# Editing an antibody against a DUF2835 family protein

The target is a DUF2835 family protein from Oceanospirillales: MEDRSNSIIVDILISAEDYLQHYQGSVSQVSALARDGRRVRFPSRILQPFVSKEGIHGTFAIQFDEHHKFAGIEKIS

The starting antibody Fv, numbered sequentially along each chain: VH: EVHLQQSGPELVKPGASVKMSCKTSGYTSYFRTIHWMKQSHGKSLEWIGGIHLGVGITTYNQKFKVRATLTVGRSSSTAYMDLRSLTSEDSAVYYCVRIYINPDGIFSVWGAGTTVTVSS VL: DIVLTQSPGSLTVSLGQRATISCRASESVSFLGLEKLHWYQQKPGQSPKLLIYRASNLQFGIPARFNGSGSGTDFALTINPVEADDVATYFCQQSEDTPPTFGGGTKLEIK

In silico complex, binder last:
Amino acid sequence: MEDRSNSIIVDILISAEDYLQHYQGSVSQVSALARDGRRVRFPSRILQPFVSKEGIHGTFAIQFDEHHKFAGIEKIS
Amino acid sequence: EVHLQQSGPELVKPGASVKMSCKTSGYTSYFRTIHWMKQSHGKSLEWIGGIHLGVGITTYNQKFKVRATLTVGRSSSTAYMDLRSLTSEDSAVYYCVRIYINPDGIFSVWGAGTTVTVSS
Amino acid sequence: DIVLTQSPGSLTVSLGQRATISCRASESVSFLGLEKLHWYQQKPGQSPKLLIYRASNLQFGIPARFNGSGSGTDFALTINPVEADDVATYFCQQSEDTPPTFGGGTKLEIK
Repeated sequence: MEDRSNSIIVDILISAEDYLQHYQGSVSQVSALARDGRRVRFPSRILQPFVSKEGIHGTFAIQFDEHHKFAGIEKIS
Repeated sequence: EVHLQQSGPELVKPGASVKMSCKTSGYTSYFRTIHWMKQSHGKSLEWIGGIHLGVGITTYNQKFKVRATLTVGRSSSTAYMDLRSLTSEDSAVYYCVRIYINPDGIFSVWGAGTTVTVSS
Repeated sequence: DIVLTQSPGSLTVSLGQRATISCRASESVSFLGLEKLHWYQQKPGQSPKLLIYRASNLQFGIPARFNGSGSGTDFALTINPVEADDVATYFCQQSEDTPPTFGGGTKLEIK
């Protein structure tokens, strides 16, 4: 597959209550199941700009560089 | 160094459809989501929807969902928006935009816009 | 949808003076200290340009005479001192809720 973005699509659903209790820490991690069946882990701070009173929910594209390191995240929906 | 090149102006009659394009160039990007915005003359911006160029997943503002269709030309890195059943209220400039959000900032790149004029 | 109401609709100032533009949201766009209110500048004939993100953060390359403030439902953009290059329409935009929405705009002119 020649997807040059190296994108992995994940659906994230974290309630506002869960976010407050579990994901505000400097070392907190999110584990998400990608649509292609892979598990991905990343620091929860990456999602901070997307948190609202409704929590975090949506479809996100996670990008990795050529060395398979995290390069960024986008909210699609 | 991302550039968004939008298709040229369109003059159409009421009831017609228009399909406009937004070609990404100069970068094999980690950030592949394209958003579309409408701006009627002298008015504010409205978000129409977004599409991920790599996988074609779409999101729509419900206001536009019935008449707008977002698609992607995968091999050309081009996003398309098809607007149907046009009226004079659809006369506007339509922008494509790349937006990237992280804790350290927001980065956006805007196309120059496609002007659509619907004349009776 | 969250409605953003800007005031004034237009503003005429002399060079060197202060201009203040307000944006009021129909419901809070703040959560956990994060203000999801952004400011754009659109010069005549050009695409919008992001000036200020998350209420008070100056975008890279934007002069320090632009300043954003506010929280919750009440926000302001201040330009001090106003320069000729600032002739534009200014929009606030929220990203707390989908769809993201924009204020009606404030047109800045120099007398």

Every structure and outcome here comes from computational prediction, not from an assay.

Candidate 1. Heavy H52Y, in CDR-H2, was predicted to be helpful. Histidine had rested against target I76, and the larger tyrosine also reached I9 and A61. Covering more of these nonpolar strand residues probably helped, although heavy R32 lost its backbone hydrogen bond to target E74 and heavy I101 left target F50. This became the current lead.

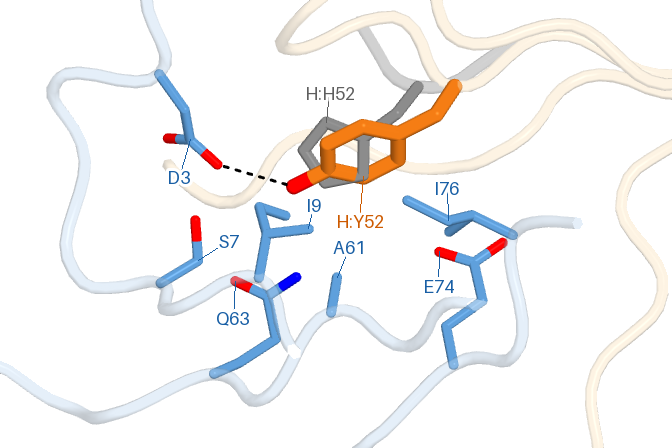
Heavy H52Y near target I9, A61 and I76, with the old side chain gray, the new one orange and target residues blue. Dashes in these pictures mark polar contacts in a single prediction; only those that persist from model to model count as bonds in the text.

Candidate 2. Heavy R32N with light E27D was expected to reduce affinity. In CDR-H1, arginine had only grazed target Q63 and E74, whereas asparagine bonded to E74 through its backbone. In CDR-L1, the shorter aspartate kept the salt bridge to target K53. These contacts did not explain the decline.

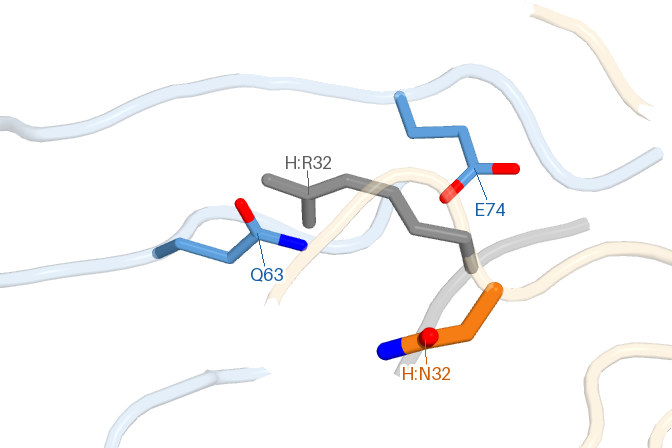
Heavy R32N beside target Q63 and E74.

Candidate 3. For heavy T33I with light L32G, the predicted effect was strongly negative, and no reliable complex emerged. The CDR-H1 threonine had hydrogen-bonded to target E74 through both backbone and side chain, while the CDR-L1 leucine had covered target Y19, L20 and V51. Isoleucine lacks a hydroxyl and glycine a side chain, so either loss could have mattered.

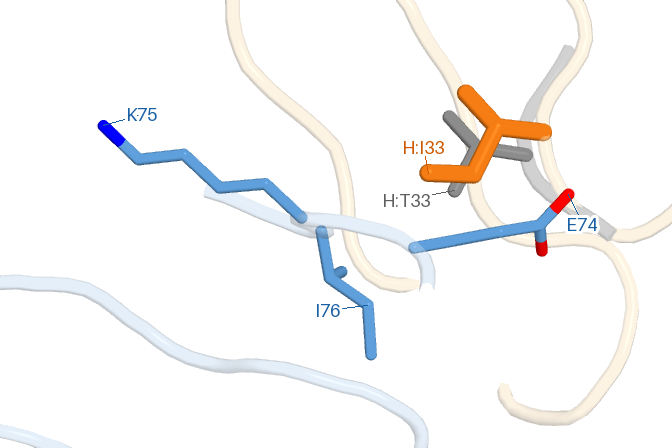
Heavy T33I near target E74, K75 and I76.

Candidate 4. Heavy Y52S with light L32H was predicted to be very harmful, leaving the binding position uncertain. Serine is much smaller than the ring that had spanned target I9, A61 and I76, and histidine is more polar than the leucine beside Y19 and L20. Both nonpolar patches may have suffered.

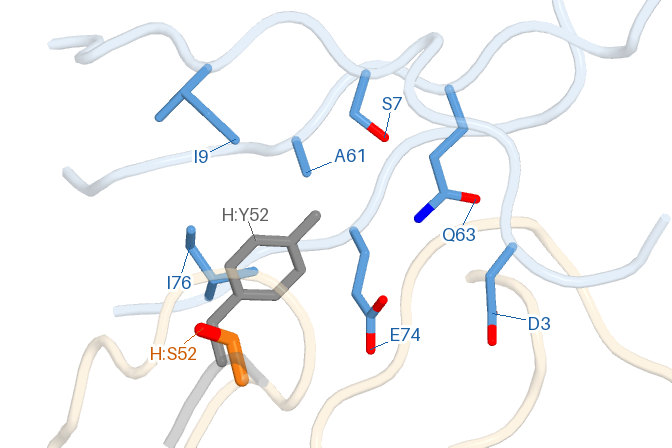
Heavy Y52S near target I9, A61 and I76.

Candidate 5. Heavy T59F, in CDR-H2, was expected to reduce affinity. Threonine had lain against target S77, and phenylalanine touched I76 as well. Despite that wider reach, the polar end of this strand may suit a small hydroxyl-bearing residue better.

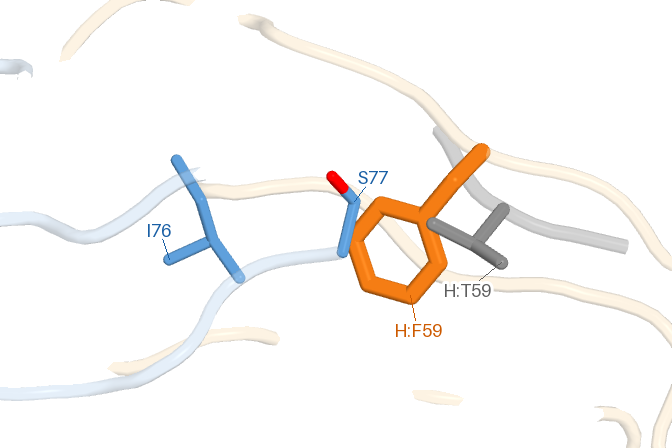
Heavy T59F beside target I76 and S77.

Candidate 6. Heavy G54A with light L32F had a large negative predicted effect and yielded no dependable structure. The CDR-H2 glycine had only brushed target D3. Alanine may have constrained that loop, or phenylalanine, though hydrophobic, may have fitted poorly in leucine's place against target Y19, L20 and V51.

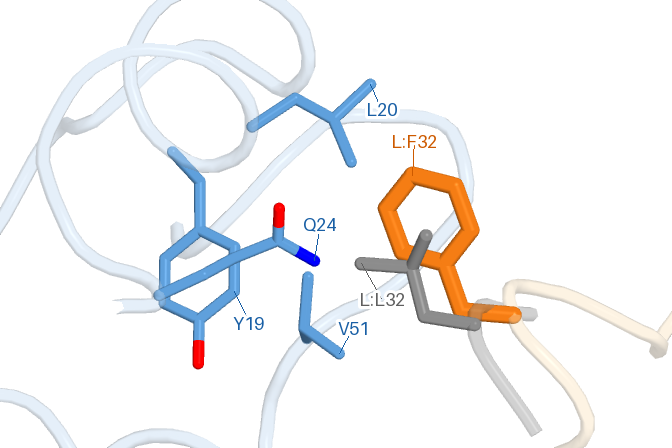
Light L32F near target Y19, L20 and V51.

Candidate 7. Heavy G54N/I101V with light E27Y/L34W was predicted to be harmful. Asparagine skimmed target D3, R4 and S7, and heavy 101, in CDR-H3, had no stable contact before or after. In CDR-L1, tryptophan extended leucine's contact with target P49 to Q48, while tyrosine replaced the K53 salt bridge with packing. CDR-H1 gained contacts, but heavy Y52 left target I9. That loss or the missing charge pair may have outweighed the gains.

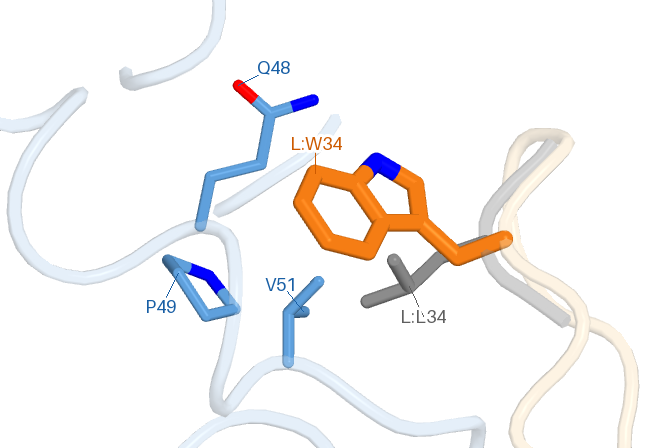
Light L34W beside target Q48, P49 and V51.

Candidate 8. Light L32P/K36Y, both in CDR-L1, was expected to reduce affinity sharply, and the antibody could not be placed reliably. Proline restricts the backbone and reaches less far than the leucine that had met target Y19 and L20. Tyrosine may have been unable to reproduce lysine's hydrogen bond to the target V51 backbone.

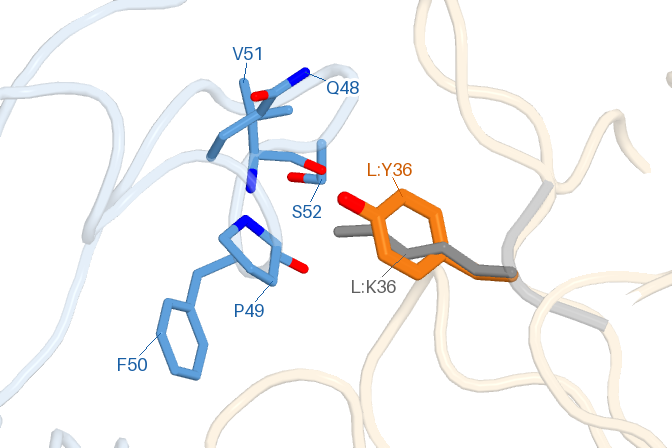
Light K36Y, laid onto the earlier design's pose, near target P49, F50 and V51.

Candidate 9. For heavy Y30R/F31K/G54A with light F31L, the predicted effect was severely negative, with no trustworthy complex. Heavy Y30 had leaned on target Q63, F64 and A71, heavy F31 had bonded to Q63 through its backbone, and light F31 had covered target V51, S52 and K53. Losing these rings, adding positive charge or replacing the CDR-H2 glycine could each have contributed.

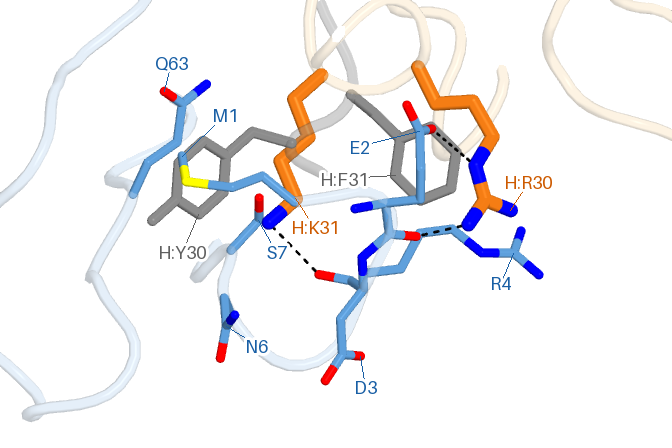
Heavy Y30R/F31K near target E2, D3, R4 and Q63.

Candidate 10. Heavy Y52F with light S28M was expected to reduce affinity. Without the hydroxyl, the ring kept target A61 and I76 but lost I9. In CDR-L1, serine and methionine alike made only marginal contact with target K53. The ring's shorter reach or lost polarity was a plausible cause, though neither edit was tried alone.

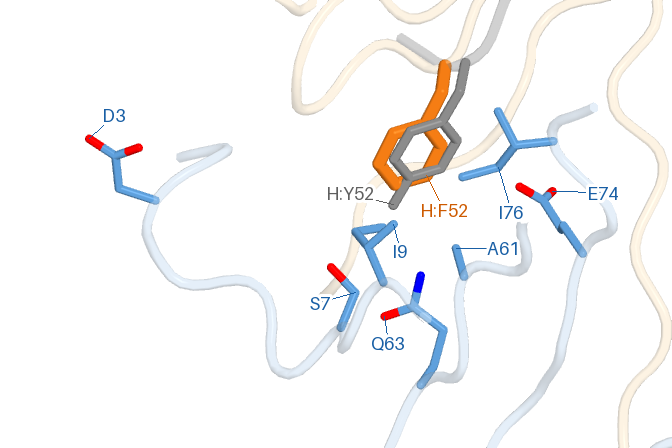
Heavy Y52F near target I9, A61 and I76.

Candidate 11. Heavy F31L/R32G/Y52E with light S28N was predicted to be highly harmful, and the complex became uncertain. Glutamate put a negative charge where tyrosine had covered nonpolar target residues near acidic E74, probably a poor match. The CDR-H1 edits may also have unsettled the loop beside target Q63. Light S28 had had little contact to lose.

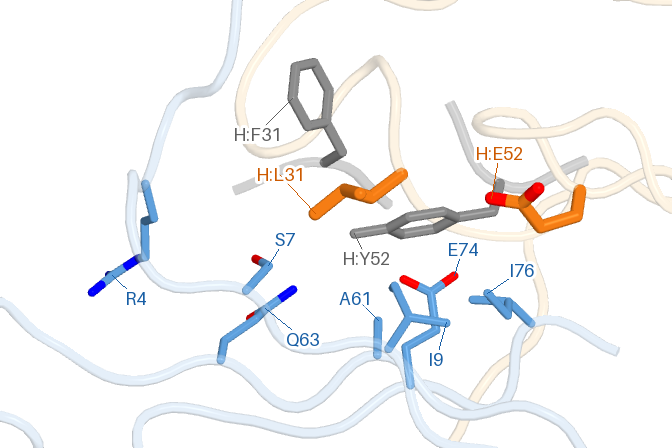
Heavy F31L/Y52E near target A61, Q63, E74 and I76.

Candidate 12. Heavy F31Q/Y52V had a strongly negative predicted effect, again without a reliable structure. Valine is hydrophobic but perhaps too short to replace a ring against target A61 and I76. Glutamine could in principle have kept the backbone bond to target Q63, but its share of the result was unknown.

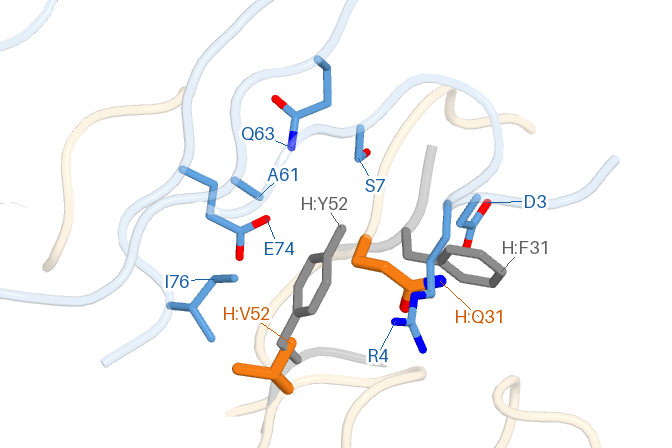
Heavy F31Q/Y52V near target A61, Q63 and I76.

Candidate 13. Heavy S29L/T33M/Y52H/I106E was expected to enhance affinity. The antibody shifted on the target. Methionine gave up threonine's side-chain hydrogen bond but kept the backbone bond to target E74 and packed against E74 and I76. The restored histidine met A61 and I76, while heavy V55 and I57 took over target I9. In CDR-H1, leucine just reached target D3, and heavy 106, in CDR-H3, remained without steady contact. Shared coverage of the strands may have compensated for the smaller ring. All four edits entered the current lead.

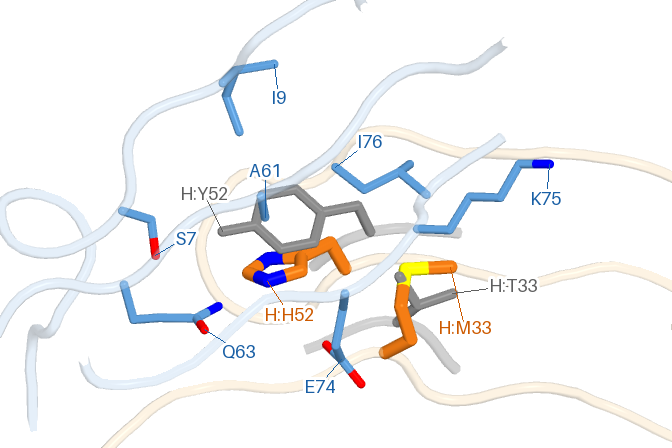
Heavy T33M/Y52H near target A61, E74 and I76.

Candidate 14. Light E96Y, in CDR-L3, was predicted to be harmful. Like glutamate, tyrosine touched target S52 and hydrogen-bonded to the K53 backbone. Nearby, light S28 lost its bond to K53, light L34 moved from target P49 to Q48, and light K36 gained a bond to the P49 backbone. That rearrangement, or removing a negative charge near the lysine, may have been responsible.

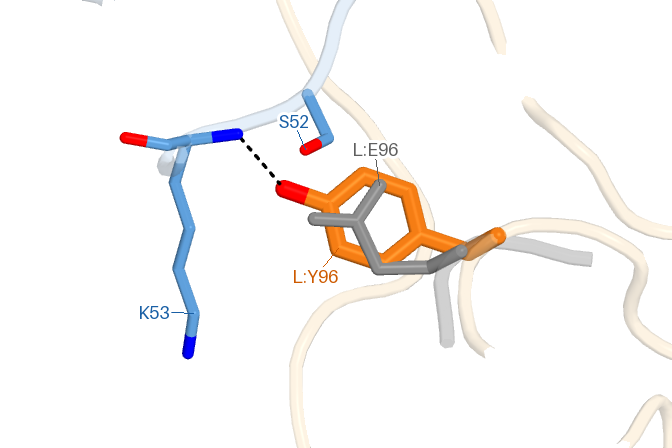
Light E96Y beside target S52 and K53.

Candidate 15. For heavy F31G/S108Y, the predicted effect was positive. Phenylalanine had lain against acidic target E2 and D3, whereas glycine only brushed E74. Heavy 108, in CDR-H3, had no steady contact in either form. Heavy R32 regained its backbone bond to E74, and heavy I101 settled onto target P49 and F50, suggesting an indirect benefit through loop positioning. Both edits joined the current lead.

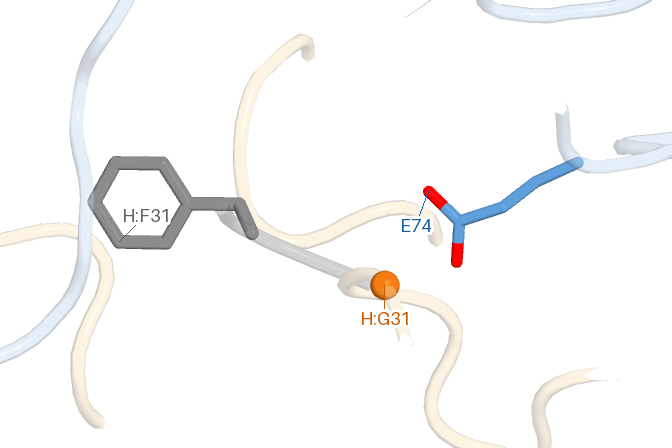
Heavy F31G near target E74, with the old binder laid onto the new pose.

Candidate 16. Heavy G26D/Y30S/I57Q/D104T was expected to reduce affinity. In CDR-H1, position 26 stayed out of contact, and serine met target Q63 where tyrosine had grazed E74. In CDR-H2, glutamine kept target I76 and hydrogen-bonded to R35 and S77, but lost I9. In CDR-H3, threonine gave up the salt bridge to target R45. That loop moved toward target F70 and I73 and away from I46 and P49, and the new contacts apparently did not repay the losses.

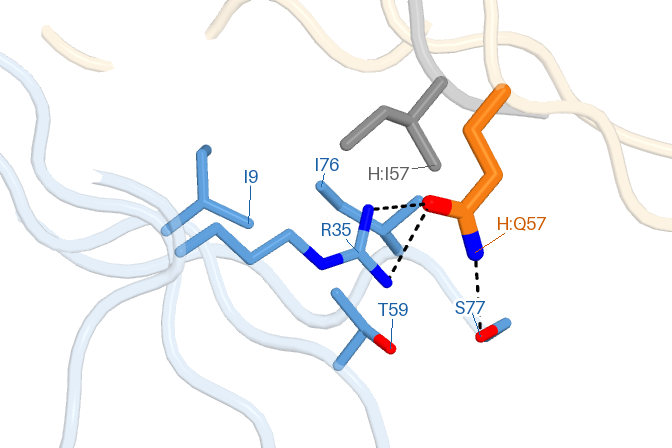
Heavy I57Q near target I9, R35, I76 and S77.

Candidate 15 was the best overall, carrying heavy S29L/F31G/T33M/I106E/S108Y, with heavy 52 back at histidine. Its predicted affinity was far better than the start's, though the modelled interface was only moderately confident.

The final sequences: VH: EVHLQQSGPELVKPGASVKMSCKTSGYTLYGRMIHWMKQSHGKSLEWIGGIHLGVGITTYNQKFKVRATLTVGRSSSTAYMDLRSLTSEDSAVYYCVRIYINPDGEFYVWGAGTTVTVSS VL: DIVLTQSPGSLTVSLGQRATISCRASESVSFLGLEKLHWYQQKPGQSPKLLIYRASNLQFGIPARFNGSGSGTDFALTINPVEADDVATYFCQQSEDTPPTFGGGTKLEIK

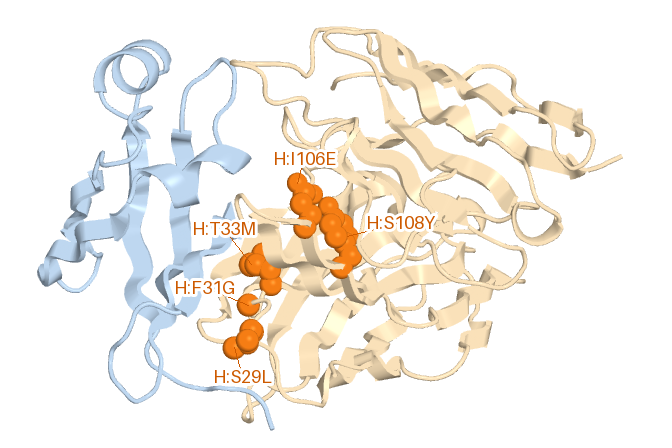
The final complex, with the target pale blue, the binder pale orange and side chains that differ from the start as orange spheres.

On the target's strands, the predictions favored hydrophobic coverage of I9, A61 and I76, shared among heavy M33, V55, I57 and a ring bearing a polar group at heavy 52. Tyrosine or histidine suited that position, depending on its neighbors. Heavy 32 and 33 supplied backbone bonds to target E74, and heavy 59 did better as threonine than phenylalanine.

Along the helices and adjoining loop, the favored design placed heavy I101, heavy P103 and light L34 around target P49, light L32 against Y19 and L20, and light F31 over V51 through K53. Light K36 bonded to the target backbone. Acidic side chains met the basic residues: heavy D104 at target R45, and light E27 and E96 at K53.

The predictions argued against removing those acids, putting a small or acidic residue at heavy 52, or replacing light L32 or heavy G54, although most of these warnings came from combined edits. Extra contacts alone did not ensure better predicted affinity.